The site on this target, a gamma-butyrobetaine hydroxylase-like N-terminal domain-containing protein from Burkholderiaceae, posed a problem of mixed chemistry. Arginines and glutamates lay among aromatic rings, prolines and exposed backbone, so a binder had to cover nonpolar surface while finding partners for the polar groups it buried.

Target: MTTPDRIELDHRAGTLSLVWADKAPQRISYATLRRECPCAQCRRLRIDGAKVPVVEGVFITHAEPMGYGVQLVFSDQHARGIFPWRYFDELALVDGPTRLLM

Starting binder, a helical minibinder of 93 residues: DEIIEEIREIIREFLEAIESGNPKELYRRNIERLKRLFGKAFEENTVSEKDFEGLFDRMAQASDAEEALDDFGNFFFELDPEGEAWFDALLAN

Predicted complex (target, then binder):
């Protein structure tokens, strides 16, 4: 399992960026990350056709990396989501490829 | 195979405990079963030791089935290529 070289939070853009040694960088909005939180509660909501509650202006307050992924803590106090590194490939397809300018 | 089916059984038991309002039911026993099953997955080279880094610490900190599913459920998809579809079908019921 590959871990990223760098995780960047851009609170102005409301995005998280992942920089990898050997694949294209990814940039994903905080709202998408919150909506697609992989915890069992949020998965159940999506499967049932319900909407995951995403507060306007949600942002990540803390990111805690670990060997297989990263825990993301959101401004609405939702902290249950541990995002496996490979899950971000699925999220990049939802938001499209991220390009780091410059 | 038998490791994947036993993990599925434990996940099903966690969900039943949560839905019945008793998320601590059999939790400690089931966590120890999971730790053994992941250890067997190492021996069979289904996953690497690096993939487990941090997972056991998280499982040891979880206090009930709901917390445990949040911590390891998505990691199960690394063990079982059909696990995500199976888990999503289980949740749909």
């Amino acid at each position: 399992m590959t871990t990223p070289d760098r995780i960047e939070l851009d609170h102005r853009a409301g995005t998280l960026s992942l920089v990898w040694a050997d694949k294209a960088p990814q940039r994903i909005s905080y709202a998408t990350l919150r909506r697609e939180c992989p915890c069992a509660q949020c998965r159940r909501l999506r499967i049932d056709g319900a909407k995951v509650p995403v507060v306007e202006g949600v942002f990540i307050t803390h990111a805690e990396p670990m060997g297989y992924g990263v825990q993301l803590v959101f401004s609405d106090q939702h902290a249950r989501g541990i995002f496996p590194w490979r899950y971000f490939d699925e999220l990049a397809l939802v938001d499209g490829p991220t390009r780091l300018l410059m | 195979d038998e490791i994947i089916e036993e993990i599925r059984e434990i996940i099903r038991e966690f969900l039943e405990a949560i839905e019945s309002g008793n998320p601590k039911e059999l939790y400690r026993r089931n966590i120890e079963r999971l730790k053994r099953l992941f250890g067997k997955a190492f021996e069979e080279n289904t996953v690497s030791e690096k993939d487990f880094e941090g997972l056991f610490d998280r499982m040891a900190q979880a206090s009930d089935a709901e917390e445990a599913l949040d911590d390891f459920g998505n990691f199960f998809f690394e063990l079982d290529p059909e696990g995500e579809a199976w888990f999503d079908a289980l949740l749909a019921n």

All structures and binding outcomes here were computed, and none rested on measured affinities. Each mutant was compared with the reference, the best design up to that point. The first reference was the starting binder, which could not be placed reliably on the target.

## Mutant 1: D70E

D70E, in the binder's fourth helix, was predicted to weaken binding. It lengthened the side chain and kept the charge. Neither version had a dependable pose, so contacts could not explain the loss.

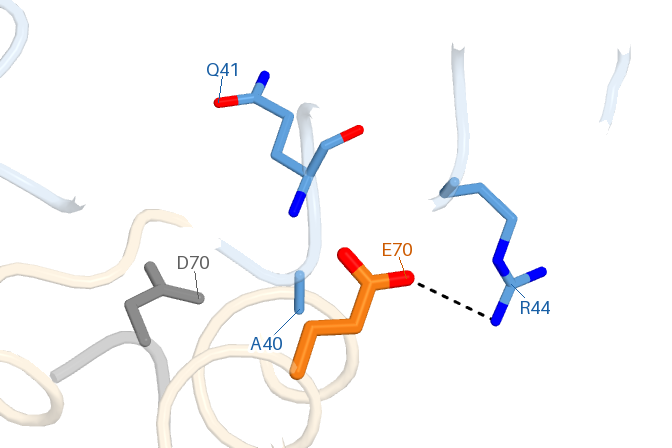
D70E near target Ala40, Gln41 and Arg44, with the old binder laid onto the new pose (old side chain gray, new orange, target residues blue). Here and below, any dashes link polar atoms that lie close in one sampled model; the text follows the consensus of the predictions, so the two can differ.

## Mutant 2: E78D

Further along that helix, E78D was predicted to weaken binding. It drew the carboxylate closer to the backbone, and the binder's placement remained uncertain.

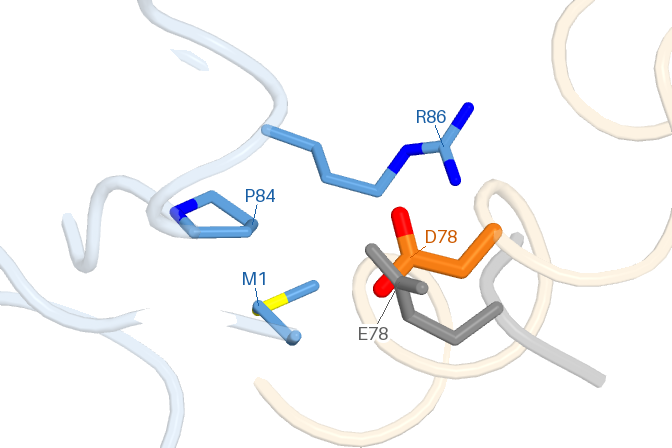
E78D with target Met1, Pro84 and Arg86.

## Mutant 3: E66Y

Weaker binding was predicted for E66Y. An aromatic ring replaced an acid near the start of the fourth helix, with no trustworthy contacts to interpret before or after.

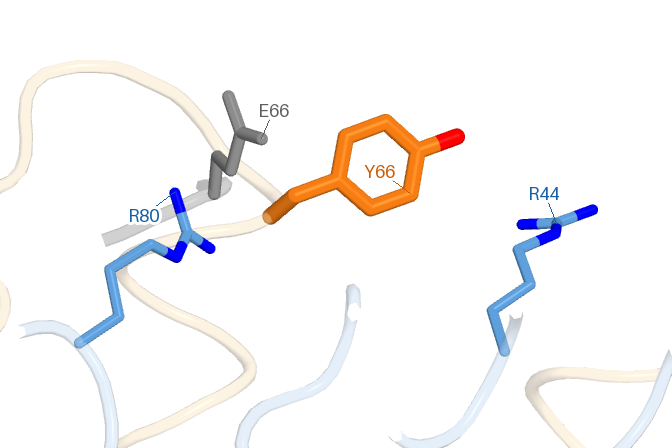
E66Y with target Arg44 and Arg80.

## Mutant 4: E78I

The edit E78I was predicted to weaken binding. Exchanging the charge for a branched hydrocarbon still left the binder without a settled position.

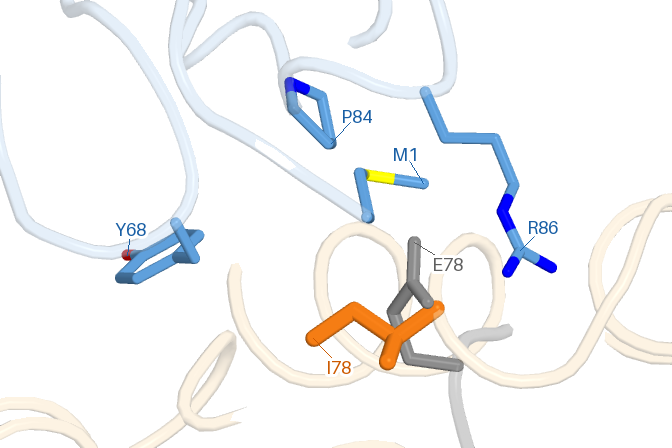
E78I with target Met1, Tyr68, Pro84 and Arg86.

## Mutant 5: E78Q

E78Q was predicted to strengthen binding greatly. A well-defined complex emerged, in which Gln78 rested against target Met1, Tyr68 and Trp85. Its side chain hydrogen-bonded to the backbone of target Trp85 and Arg86, and its own backbone bonded to Arg86.

Glutamine keeps the reach of glutamate but ends in a neutral amide that both donates and accepts hydrogen bonds. That probably suited backbone groups tucked among nonpolar residues, where Glu or Asp would bury a charge and Ile could offer no side-chain hydrogen bond. This mutant became the reference.

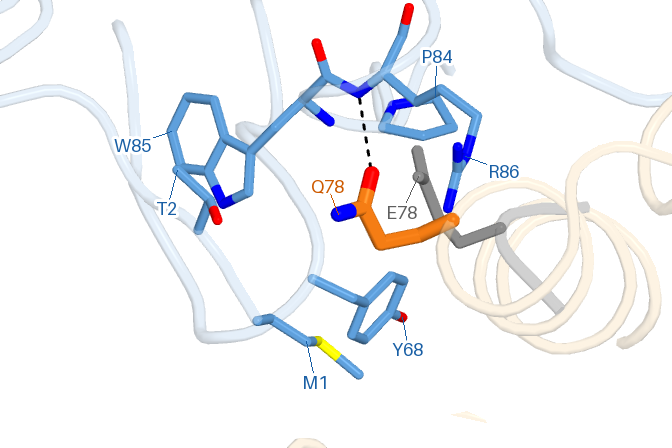
E78Q with target Met1, Thr2, Tyr68, Pro84, Trp85 and Arg86, the old binder laid onto the new pose.

## Mutant 6: D71N

For D71N, the prediction was much weaker binding. Asp71, in the fourth helix, had hydrogen-bonded to target Tyr68, and with Asn the pose became unreliable. Asparagine is similar in size and can also hydrogen-bond, so the contacts left this large loss unexplained.

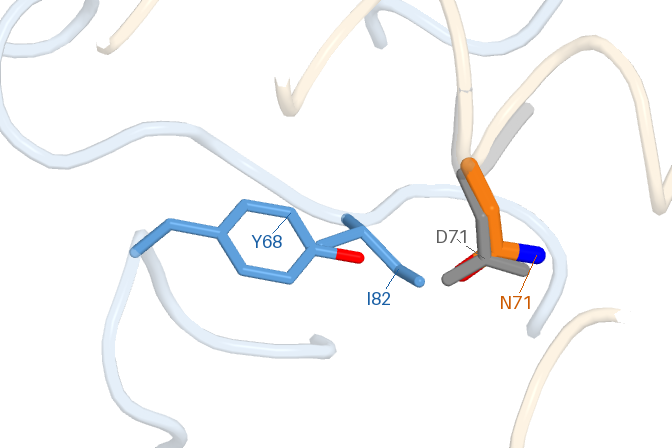
D71N with target Tyr68 and Ile82.

## Mutant 7: E66Q

E66Q was predicted to weaken binding sharply. Glu66 had lain against target Ala40 and formed salt bridges with Arg44 and Arg80, whereas the mutant had no secure placement. Since the shape hardly changed, the missing charge was the likely cause, consistent with the earlier result for neutral Tyr. The same acid-to-amide exchange thus had opposite effects at positions 66 and 78.

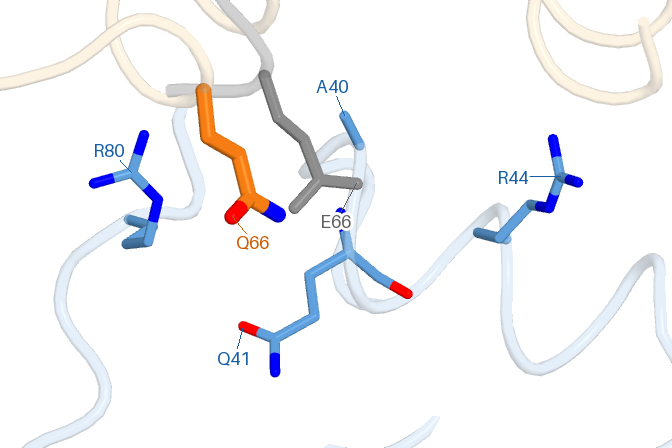
E66Q with target Ala40, Gln41, Arg44 and Arg80.

## Mutant 8: L69K

A large weakening of binding was predicted for L69K. Leu69, in the fourth helix, had only grazed target Ala40, yet the complex lost its definition. Lysine may have disturbed the binder's own packing or brought positive charge too near the target's arginines; the slight original contact could not settle this.

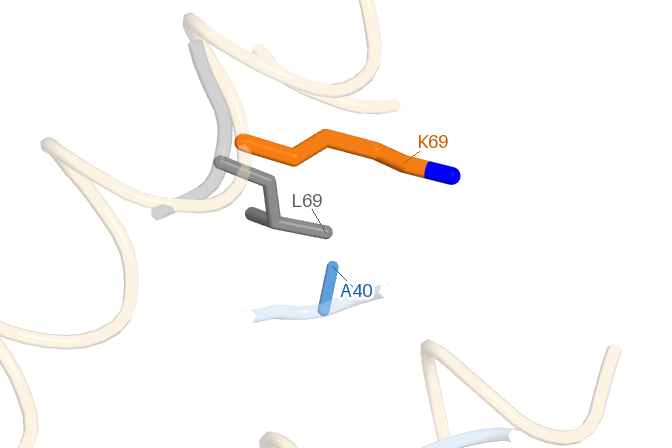
L69K with target Ala40.

## Mutant 9: T46N

T46N, in a binder loop, left predicted binding essentially unchanged. Both residues merely brushed target Met1, suggesting that this peripheral position accepted either small polar side chain. The backbone of binder Asp71 gained a hydrogen bond to target Tyr68 without evident benefit, and the edit was not kept.

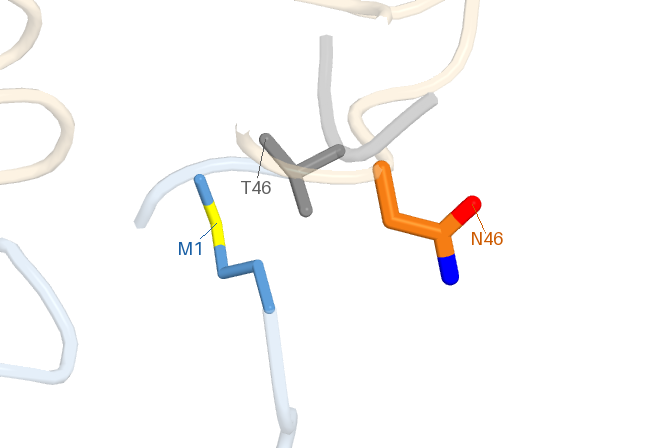
T46N with target Met1.

## Mutant 10: R58W

In the third helix, R58W was predicted to weaken binding severely. Arg58 had leaned on target Met66, and the Trp mutant could not be positioned with confidence. A flexible arginine can lay its aliphatic stem along a methionine while its tip stays solvated; the broad, rigid indole perhaps could not fit that space.

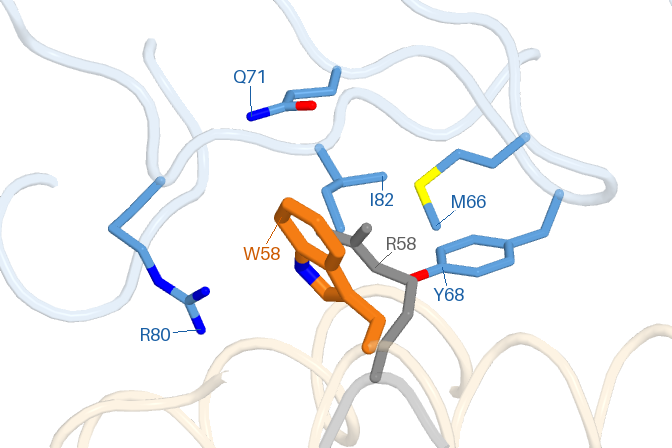
R58W with target Met66, Tyr68, Gln71, Arg80 and Ile82.

## Mutant 11: F75V

Binding was predicted to weaken greatly with F75V. Phe75, in the fourth helix, had sat against target Tyr68, and no dependable pose survived its replacement. Valine probably lacked the reach and flat face to cover that ring, and it is also less comfortable in a helix.

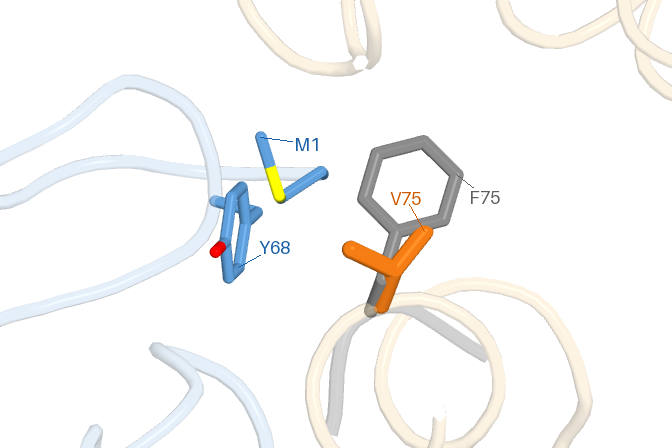
F75V with target Met1 and Tyr68.

## Mutant 12: F75Y

F75Y was predicted to weaken binding by a wide margin. The ring that had met target Tyr68 remained, but the placement again became uncertain. Together with Val, this suggested a need for both the size and the nonpolar character of Phe, with little tolerance for a hydroxyl.

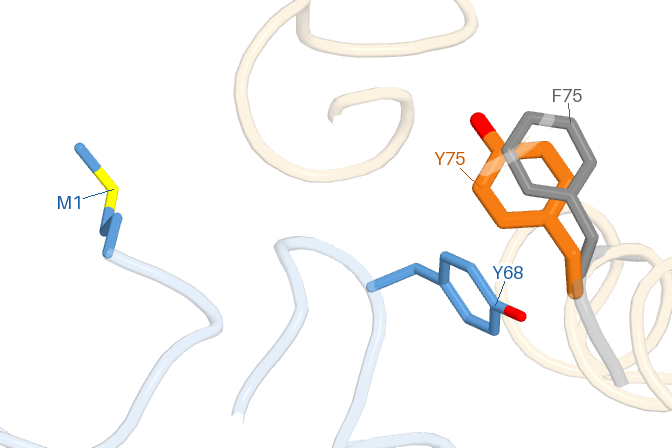
F75Y with target Met1 and Tyr68.

## Mutant 13: D71H

D71H was predicted to strengthen binding greatly. His71 preserved the hydrogen bond to target Tyr68 and added packing against Met66 and Ile82. The imidazole apparently served both the polar partner and its hydrophobic neighbors, which the smaller Asp and Asn were less equipped to do.

Elsewhere, binder Arg58 gained a salt bridge with target Glu64, while binder Asp51 and Leu55 settled against target Met1 and Tyr68, respectively. Binder Glu66 lost its bridge to target Arg80, so that pairing appeared dispensable. This mutant, carrying D71H/E78Q, became the reference.

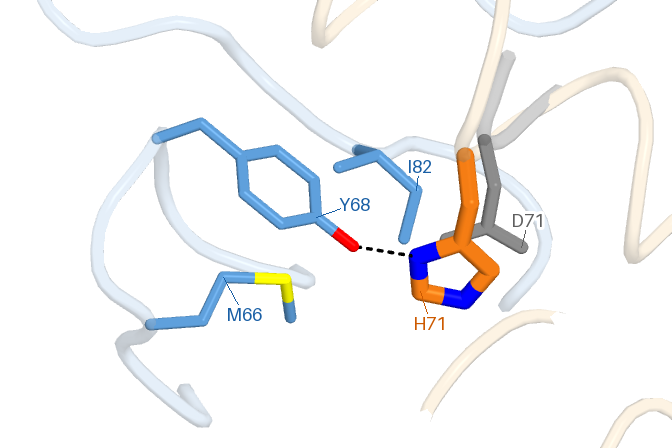
D71H with target Met66, Tyr68 and Ile82.

## Mutant 14: I7L

Stronger binding was predicted for I7L, in the first helix. Neither residue made lasting contact with the target. Binder Phe77 gained packing against target Arg43, while the contacts of binder Asp51 and Leu55 disappeared. Leucine may have improved helix stability or internal packing, although the contacts gave no direct explanation. The edit was carried into the reference.

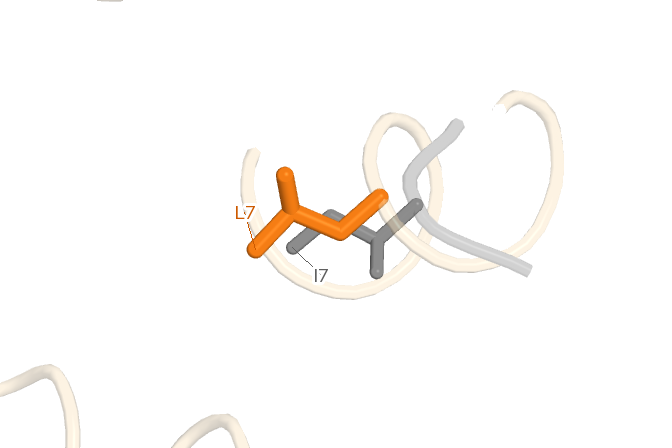
I7L, with no target residue close enough to be drawn.

## Mutant 15: D70Y

D70Y was predicted to weaken binding drastically. Asp70 had nestled against target Cys39 and hydrogen-bonded to the backbone of Ala40; with Tyr, the binder had no reliable position. A short carboxylate is well suited to accepting a backbone NH at close range. Both Tyr and the earlier Glu may have been too long, although Glu was tried before any dependable pose existed.

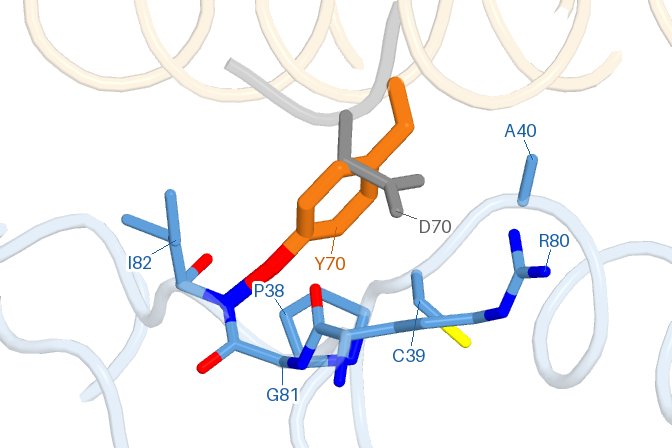
D70Y with target Pro38, Cys39, Ala40, Arg80, Gly81 and Ile82.

## Mutant 16: F75Y

Made on the current reference, F75Y was predicted to weaken binding substantially. Phe75 had touched target Met1 and Tyr68, but Tyr75 retained only Tyr68. Binder Leu79 also lost Met1, and new packing between binder Glu67 and target Arg80 did not compensate. The pose held this time, and suggested that the hydroxyl disrupted the nonpolar cluster around Met1.

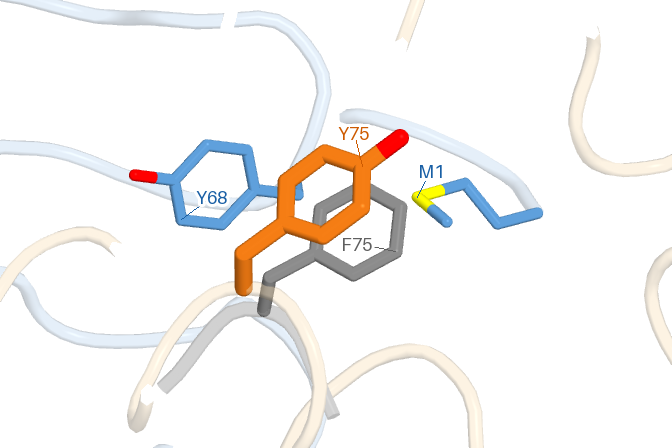
F75Y with target Met1 and Tyr68.

## What the predictions favored

The best design was mutant 14, carrying I7L/D71H/E78Q. It had a confidently modelled interface and far stronger predicted binding than the start.

Final binder: DEIIEELREIIREFLEAIESGNPKELYRRNIERLKRLFGKAFEENTVSEKDFEGLFDRMAQASDAEEALDHFGNFFFQLDPEGEAWFDALLAN

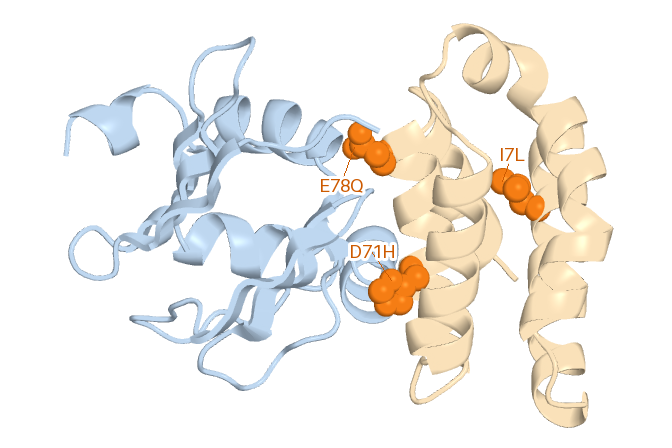
The final complex, target pale blue and binder pale orange, with side chains that differ from the start as orange spheres.

The binder's fourth helix carried most of the interface. The predictions favored a long, neutral amide at 78 for the backbone of target Trp85 and Arg86, and histidine at 71 to hydrogen-bond to Tyr68 while covering Met66 and Ile82. They favored phenylalanine at 75 against target Met1 and Tyr68, a short acid at 70 for the Ala40 backbone, and an acid at 66 for Arg44. Outside that helix, arginine at 58 spanned target Glu64 and Met66, and leucine was preferred at 7.

Other modelled contacts were never tested by edits. Binder Asn74 hydrogen-bonded to target Arg43 and the backbone of Pro38 and Ile82, and Phe77 lay against Arg43, Pro84, Arg86 and Tyr87. Binder Asp64 paired with target Arg80. In the fifth helix, Glu84 and Asp88 formed salt bridges with target Arg43 while Phe87 and Leu91 covered it and Ala40, though Glu84 sat near the like charge of target Glu90.

The predictions argued against acids or isoleucine at 78, asparagine at 71, valine or tyrosine at 75, longer side chains at 70, neutral residues at 66, lysine at 69 and tryptophan at 58. Overall, they favored acids facing the target's arginines, and closely fitted neutral side chains over the patch around its Tyr68.